The binder covered a largely hydrophobic patch of loops and a short stretch of helix, where leucines and aromatic side chains lay beside an arginine. The patch belonged to an archaeal 2-polyprenyl-6-hydroxyphenol methylase, and the binder was a nanobody.

Target: MAEKIIDYKKPYYKGFFGQHPTEKLIIENVRQGPVLDVGCGLGRLLFVLKDKFEVEGFDPSKYAIRIAKKKGINVKVSTIKTFNPRRKYKTILMTGVIAHIYNLKKDFKKVISWLDDDGEIILTIPNASSPFIKRHETHIYFPKFFEFRKFIKENNLKIKKCVGAGRLKYLPYLAQHTFYILKKKKD

Starting nanobody: QVQLQESGGGLVQAGGSLRLSCAASGSTNILIFMGWYRQAPGKEREQVAGILSDGTIIYADSVKGRFTISRDNDTVYLQMNSLKPEDTAVYYCAALYQYPNDPGGVDLYWGQGTQVTVSS

Predicted structure:
């Protein structure tokens, strides 16, 4: 039970087949490959990114991976616990994923171990500090804004960028979802 | 229409102080946030300080201990002490209004900006 398996057939997830407002923000900020998409779902981000970068992804959902493979995307059925790459990545995406991880403390450290020393993690997370968000049943980890920033610091990462992932770009504290670009700290 | 009028900018020597003020007017919606942002040439706009209607205060790490935000009704103030040349920027007031009939309906409004220049 390392990660919550998303049922992409449920109505809540049907928007993942179309353009999501945050997808443009994510794609615009990917600068380097190889790119790993942790919890890649149906492969929408990787499908766009594969034209510019070497891409790879995994998701625990057999259904989602079957769909993504039909699109010709380099993906596999896996969890953070079972994924064992022999390489490092310049960009790791964890968009819409981190709130669904049961053992986040351990699993996040494993993801960081896959990051190249000068690489970046790009992630989005629902924000419990926002008065405008409703907690979804799949949200296992639902931190307040400063709780998550403390978690980032505890993992020896620095914030390169933090914005609201929608209407409140300049006020991430209140945004329903926050967008981050993270890098490893240098001593 | 919403109007945000900043004042209090200017030229000051390093180590000096300035006080910015911003008066918000022109809306019957609910004012839930006021704050200060700044933008130096060639850089992205960044949050400096903010205050929520529930009294929560937010500061950027770079200004903690030197800047103090306060609010009186629909006017927000930023006391800036121990100013440094890197504080040089255009400072923008921002206000967030919430529609009374749509709790998820919010708009963020910006002032015209006031120049702060800190000379060495």
């Amino acid at each position: 039970m390392a990660e919550k398996i998303i049922d992409y057939k449920k109505p809540y997830y049907k928007g993942f087949f179309g353009q999501h407002p945050t997808e443009k923000l994510i794609i615009e900020n990917v600068r380097q490959g190889p790119v790993l998409d942790v919890g890649c779902g149906l492969g929408r981000l990787l499908f766009v990114l594969k034209d510019k970068f070497e891409v790879e992804g995994f998701d625990p959902s057999k259904y989602a991976i079957r769909i993504a493979k039909k699109k010709g995307i380099n993906v596999k059925v896996s969890t953070i616990k079972t994924f064992n790459p022999r390489r490092k990545y310049k960009t790791i995406l964890m968009t819409g994923v981190i709130a669904h991880i049961y053992n986040l403390k351990k699993d996040f450290k494993k993801v960081i171990s896959w990051l190249d020393d000068d690489g970046e993690i790009i992630l989005t997370i629902p924000n419990a500090s926002s008065p405008f968000i409703k907690r979804h049943e799949t949200h296992i980890y639902f931190p307040k804004f400063f709780e998550f920033r403390k978690f980032i610091k505890e993992n020896n990462l620095k914030i390169k960028k933090c914005v609201g992932a929608g209407r409140l770009k300049y006020l991430p504290y209140l945004a329903q979802h926050t967008f981050y670009i993270l890098k490893k700290k240098k001593d | 229409q919403v109007q945000l009028q900043e004042s209090g900018g200017g030229l000051v020597q390093a180590g000096g102080s300035l006080r910015l003020s911003c008066a918000a007017s022109g809306s019957t919606n609910i004012l839930i946030f006021m704050g200060w942002y700044r933008q130096a040439p060639g850089k992205e706009r960044e949050q400096v300080a903010g205050i929520l209607s529930d009294g929560t205060i937010i500061y950027a790490d770079s200004v903690k201990g030197r800047f103090t935000i306060s609010r009186d009704n629909d006017t927000v103030y930023l006391q800036m002490n121990s100013l440094k040349p890197e504080d040089t920027a255009v400072y923008y007031c921002a206000a967030l209004y919430q529609y009374p009939n749509d709790p998820g309906g919010v708009d963020l409004y910006w002032g015209q900006g006031t120049q702060v220049t800190v000379s060495s």

All structures and outcomes were computed, and none was confirmed by experiment. Numbering runs sequentially along each chain rather than by an antibody scheme.

At the start, the nanobody's framework residues Y37, R45 and W110 gathered around target Y170, with Y37 also hydrogen bonding to its backbone. In CDR2, L52, T56 and I58 lay against target Y173, and L52 also reached L174. Binder F33 and L96 met target L171, while binder I32 met target F132. In CDR3, D107 formed a salt bridge with target R167.

The first mutant, V106D in CDR3, made the modelled interaction much stronger. Valine had rested against target F132 and L168 and hydrogen bonded through its backbone to R167. Aspartate only grazed L168, but binder L96 now settled against both F132 and L168. The gain therefore probably came from a shifted fit more than from any contact of the carboxylate. This became the running best.

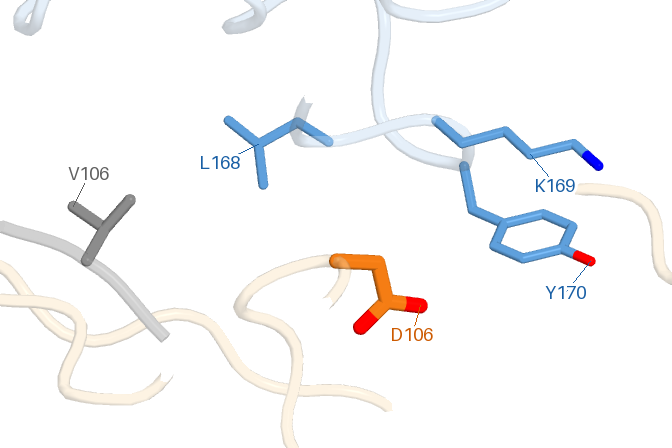
V106D near target L168, K169 and Y170, with the old binder laid onto the new pose (old side chain gray, new one orange, target residues blue). These views use one predicted model apiece and draw its polar contacts as dashes; the text follows the consensus of the predictions, so the two can differ.

Q98R, also in CDR3, left predicted binding about the same. Glutamine had brushed target F132, and arginine brushed P131 instead, so neither was well engaged. Binder D107 gained some packing against target R167, but the substitution was not kept.

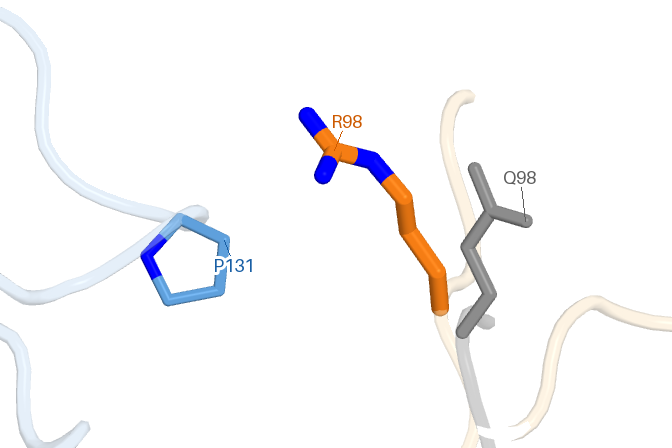
Q98R beside target P131.

The CDR3 pair P103Y and L108V was predicted to impair binding. Tyrosine made glancing contact with target F132 and R167, where proline had had no steady partner. Valine scarcely reached target L168 and L171, against which leucine had packed. Shortening that hydrophobic side chain was a plausible cost, though the two effects could not be separated.

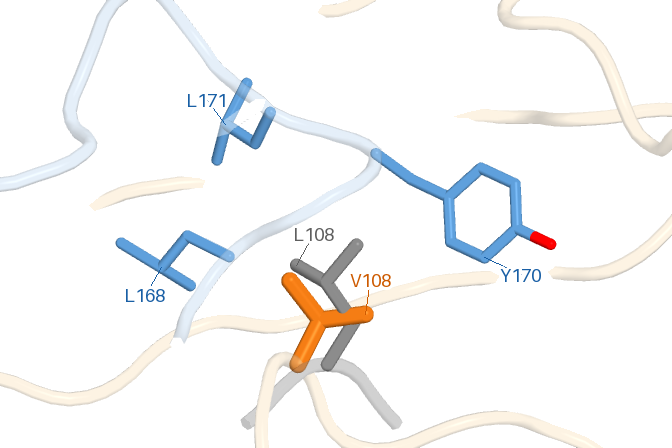
L108V with target L168, Y170 and L171.

With F33L in CDR1 and Q98I in CDR3, predicted binding was much weaker, and the nanobody could not be placed reliably. The F33 ring had covered target L171, whereas Q98 had hardly touched the target. That made the lost ring a reasonable suspect, but an unproven one.

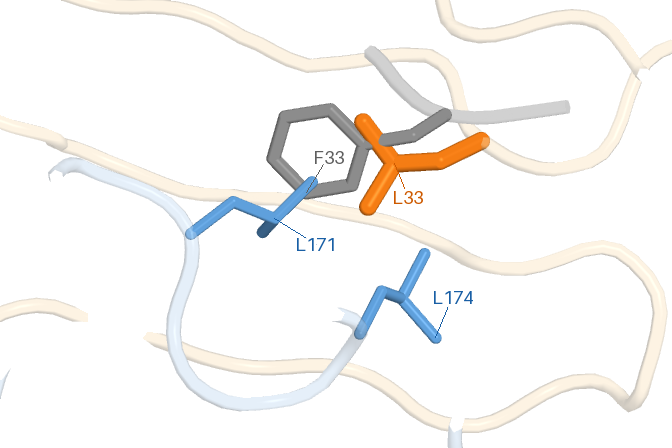
F33L with target L171 and L174.

I32V in CDR1 weakened the modelled interaction. Isoleucine had just reached target F132, and valine, one carbon smaller, held no steady contact. Even this marginal hydrophobic contact may have been useful, and isoleucine stayed.

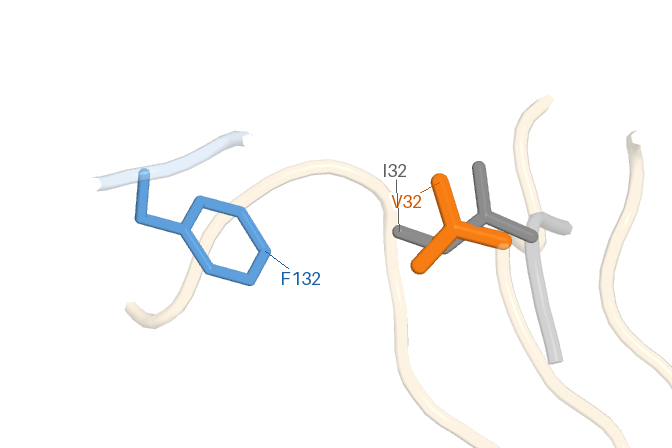
I32V beside target F132.

Q98R together with D106P was predicted to improve binding. Arginine now hydrogen bonded to the backbone of target P131, and proline lay against F132, replacing aspartate's faint contact with L168. Binder L96 also reached target L174, and binder D102 formed a salt bridge with target R167. Since Q98R alone had made little difference, the proline seemed necessary, perhaps because it stiffened CDR3 in a shape that let arginine engage. Both substitutions entered the running best.

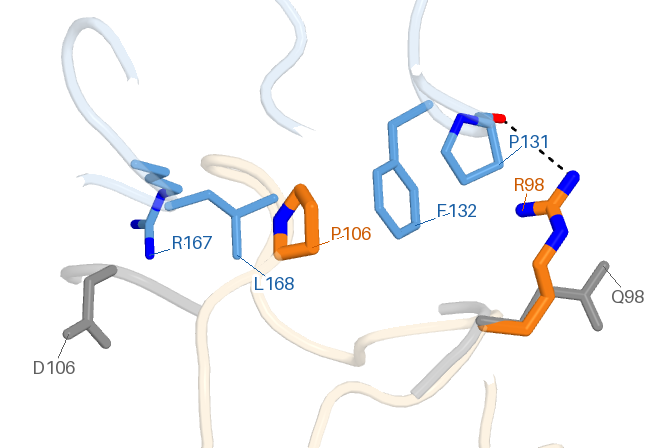
D106P and Q98R with target P131, F132, R167 and L168, the old binder laid onto the new pose.

R98M and P106F, at the same two positions, made predicted binding much weaker. Methionine lay against target F132 but gave up the hydrogen bond to P131, while phenylalanine spread across F132, R167 and L168. Binder F33 and T56 gained packing, but I32 lost its own, and D102 and G104 lost their polar links to target R167. The added hydrophobic contact apparently could not make up for those losses.

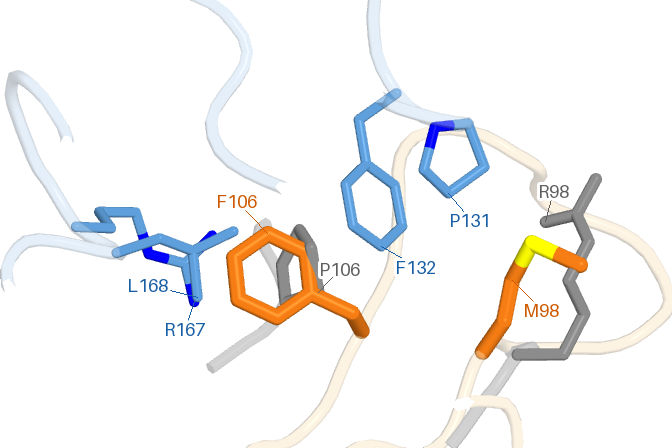
P106F and R98M with target P131, F132, R167 and L168, the old binder laid onto the new pose.

The mutant carrying R98H and G105D in CDR3 had a weaker modelled interaction. Glycine had made a backbone hydrogen bond to target R167, whereas aspartate packed against L168 and Q176 and hydrogen bonded to the latter's backbone and side chain. Histidine rested on target F132 without arginine's bond to P131, and binder D102 and G104 again let go of R167. Either substitution could have been responsible, and neither was kept.

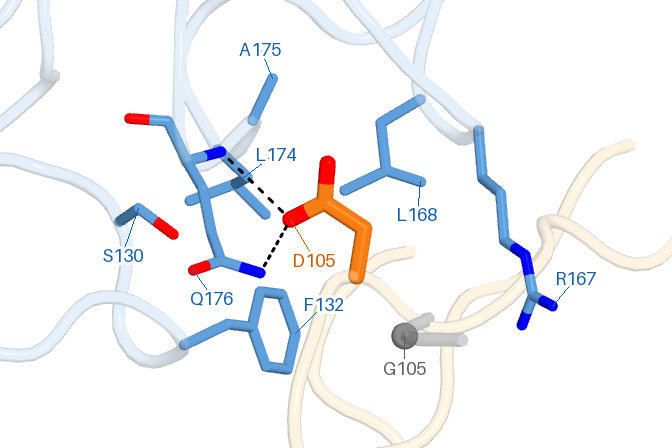
G105D among target S130, F132, R167, L168, L174, A175 and Q176.

P106G was predicted to impair binding severely. Proline had packed against target F132, and with glycine no dependable pose emerged. Exchanging the most constrained residue for the most flexible one probably cost both that contact and the shape of the loop.

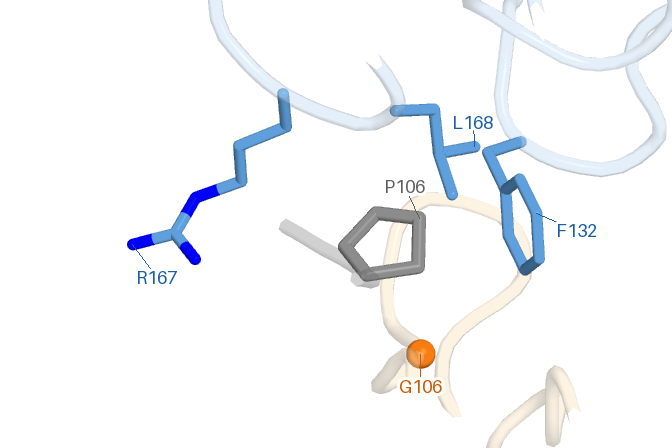
P106G with target F132, R167 and L168, the mutant laid onto the earlier design's pose.

G105E made the modelled interaction stronger. In place of glycine's backbone bond to target R167, glutamate hydrogen bonded to the backbones of R167 and Q176 and packed against both residues and L168. Its length may have let it lie along the surface while reaching exposed main-chain groups. Binder L96 traded target L174 for L171, while I32 lost its packing and D102 its salt bridge, so that bridge appeared dispensable. E105 joined the running best.

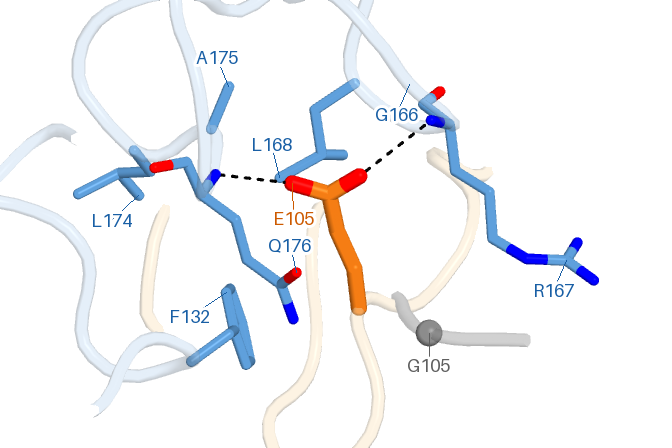
G105E among target F132, G166, R167, L168 and Q176.

With E105W, predicted binding was weaker. Tryptophan still packed against and hydrogen bonded to target R167 and Q176, but it lacked glutamate's contact with L168 and its bond to the Q176 backbone. Binder D107 lost its salt bridge, and L96 came away from target L171. A bulky neutral ring seemed to suit this site beside an arginine less well than a flexible acid.

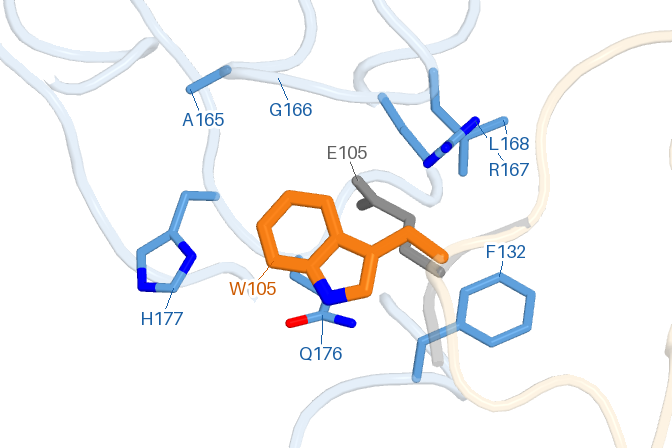
E105W among target F132, R167, L168, Q176 and H177.

Combining Y99R in CDR3 with the reversion E105G weakened the modelled interaction. Neither residue at 99 held a steady contact, and glycine at 105 offered only a backbone bond to target R167. Binder D102 took over the salt bridge from D107, and new hydrogen bonds from G104 and D107 did not compensate. The result fitted the earlier benefit of glutamate, although an indirect effect of Y99R remained possible.

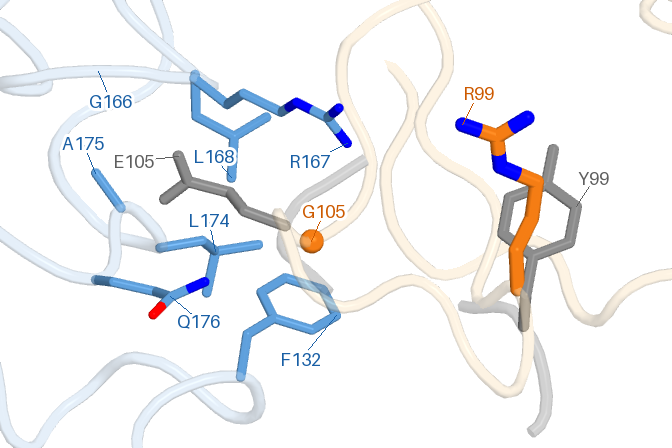
E105G and Y99R with target F132, R167, L168 and Q176.

P103W with D107E, both in CDR3, had no clear effect on predicted binding. Tryptophan found no steady partner where proline had skimmed target F132. Glutamate lay against target R167 without aspartate's salt bridge, suggesting that this bridge was not essential either. The running best stayed as it was.

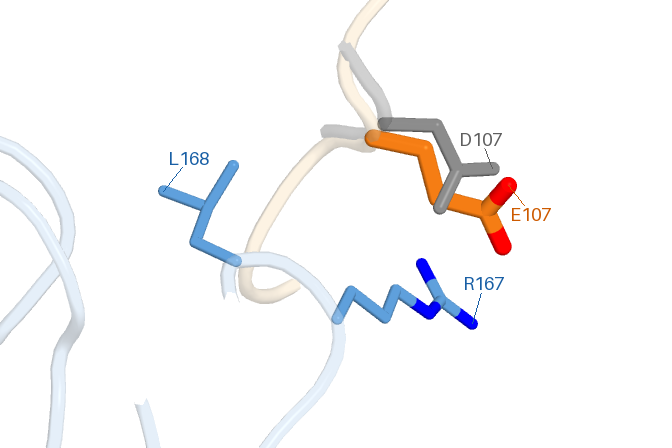
D107E beside target R167 and L168.

For E105H with L108Y, the modelled interaction became much weaker. Glutamate had tied CDR3 to the target backbone at R167 and Q176, and leucine had packed against target Y170 and L171. The mutant gave no trustworthy pose, so its contacts could not show which replacement did the harm.

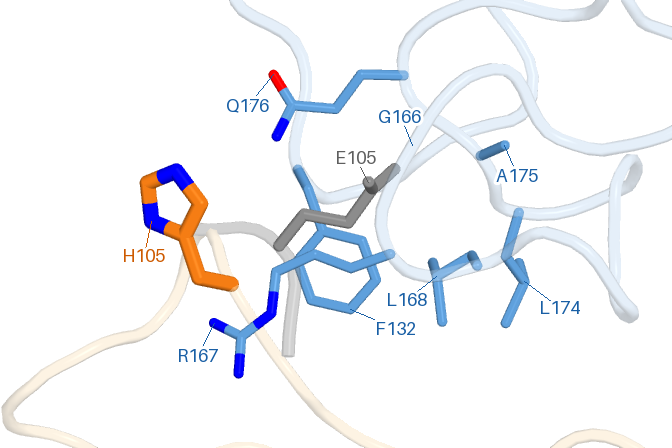
E105H among target F132, G166, R167, L168 and Q176.

T56N in CDR2 left the modelled interaction essentially unchanged. Both small polar side chains only skirted target Y173, as might be expected at the rim of an interface. Binder I32 regained packing while L96 and L108 each lost some, and threonine was retained.

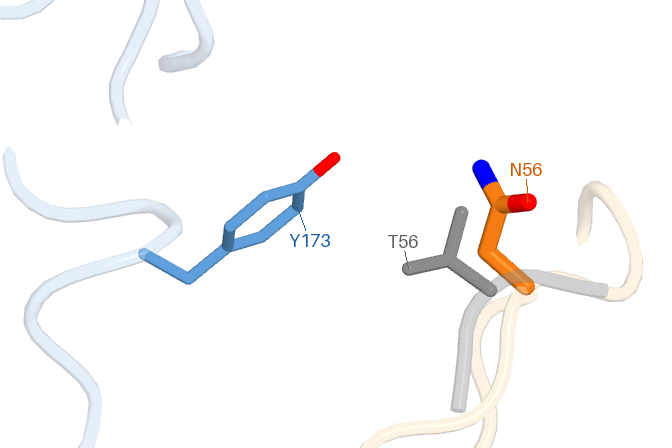
T56N beside target Y173.

G104W in CDR3 made little difference to predicted binding. Glycine had lightly touched target F132 and Q176, and tryptophan merely grazed F132. The large ring apparently found nowhere to bury itself, and it was not carried forward.

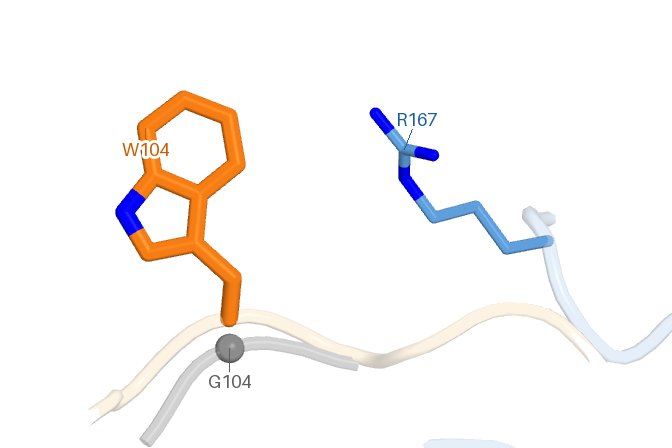
G104W near target R167.

After L108M in CDR3, predicted binding was about level with the running best. Leucine had lain against target Y170 and L171, and methionine lay against L168 and L171. A flexible hydrophobic side chain of similar size seemed to serve equally well, and leucine stayed.

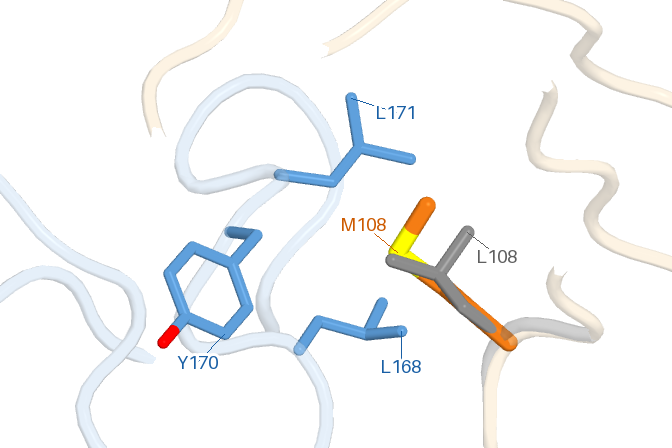
L108M with target L168, Y170 and L171.

The best design overall carried Q98R, G105E and V106P relative to the start, with position 106 having passed through aspartate. Its predicted binding was much stronger than that of the starting nanobody, and its interface was modelled with moderate confidence.

Final nanobody: QVQLQESGGGLVQAGGSLRLSCAASGSTNILIFMGWYRQAPGKEREQVAGILSDGTIIYADSVKGRFTISRDNDTVYLQMNSLKPEDTAVYYCAALYRYPNDPGEPDLYWGQGTQVTVSS

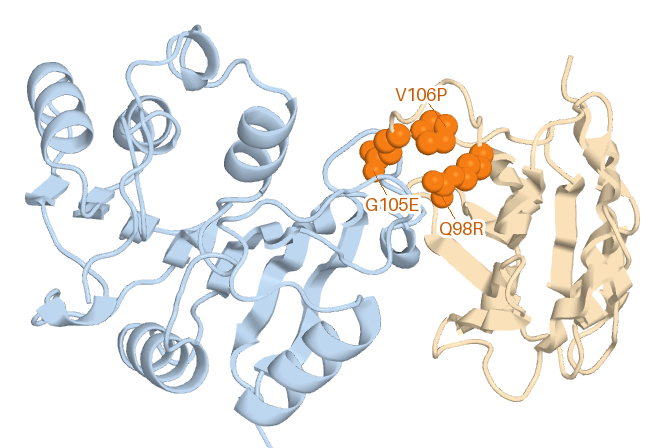
The whole final complex, with the target pale blue, the binder pale orange and the side chains of Q98R, G105E and V106P as orange spheres.

The predictions favored a binder that covered this target's hydrophobic patch and hydrogen bonded to the loop backbone around it. Binder Y37, R45 and W110 held target Y170, and binder L52 and I58 covered target Y173, although none of these was varied. Binder F33, L96 and L108 supplied the hydrophobic surface around target L171, with methionine an acceptable alternative at 108. In CDR3, the preferred combination was glutamate at 105 for the backbone of target R167 and Q176, proline at 106 against target F132, and arginine at 98 for the backbone of target P131. An acidic residue usually paired with target R167, but no particular salt bridge seemed indispensable.

The predictions argued against glycine or the original valine at 106, glycine or tryptophan in place of E105, and shortening I32. Less certainly, because they came in pairs, they also disfavored losing F33 or R98 and putting valine or tyrosine at 108. Mutants with large rings at 103 or 104 showed no predicted gain, suggesting that loop shape and well-placed polar groups mattered more here than added bulk.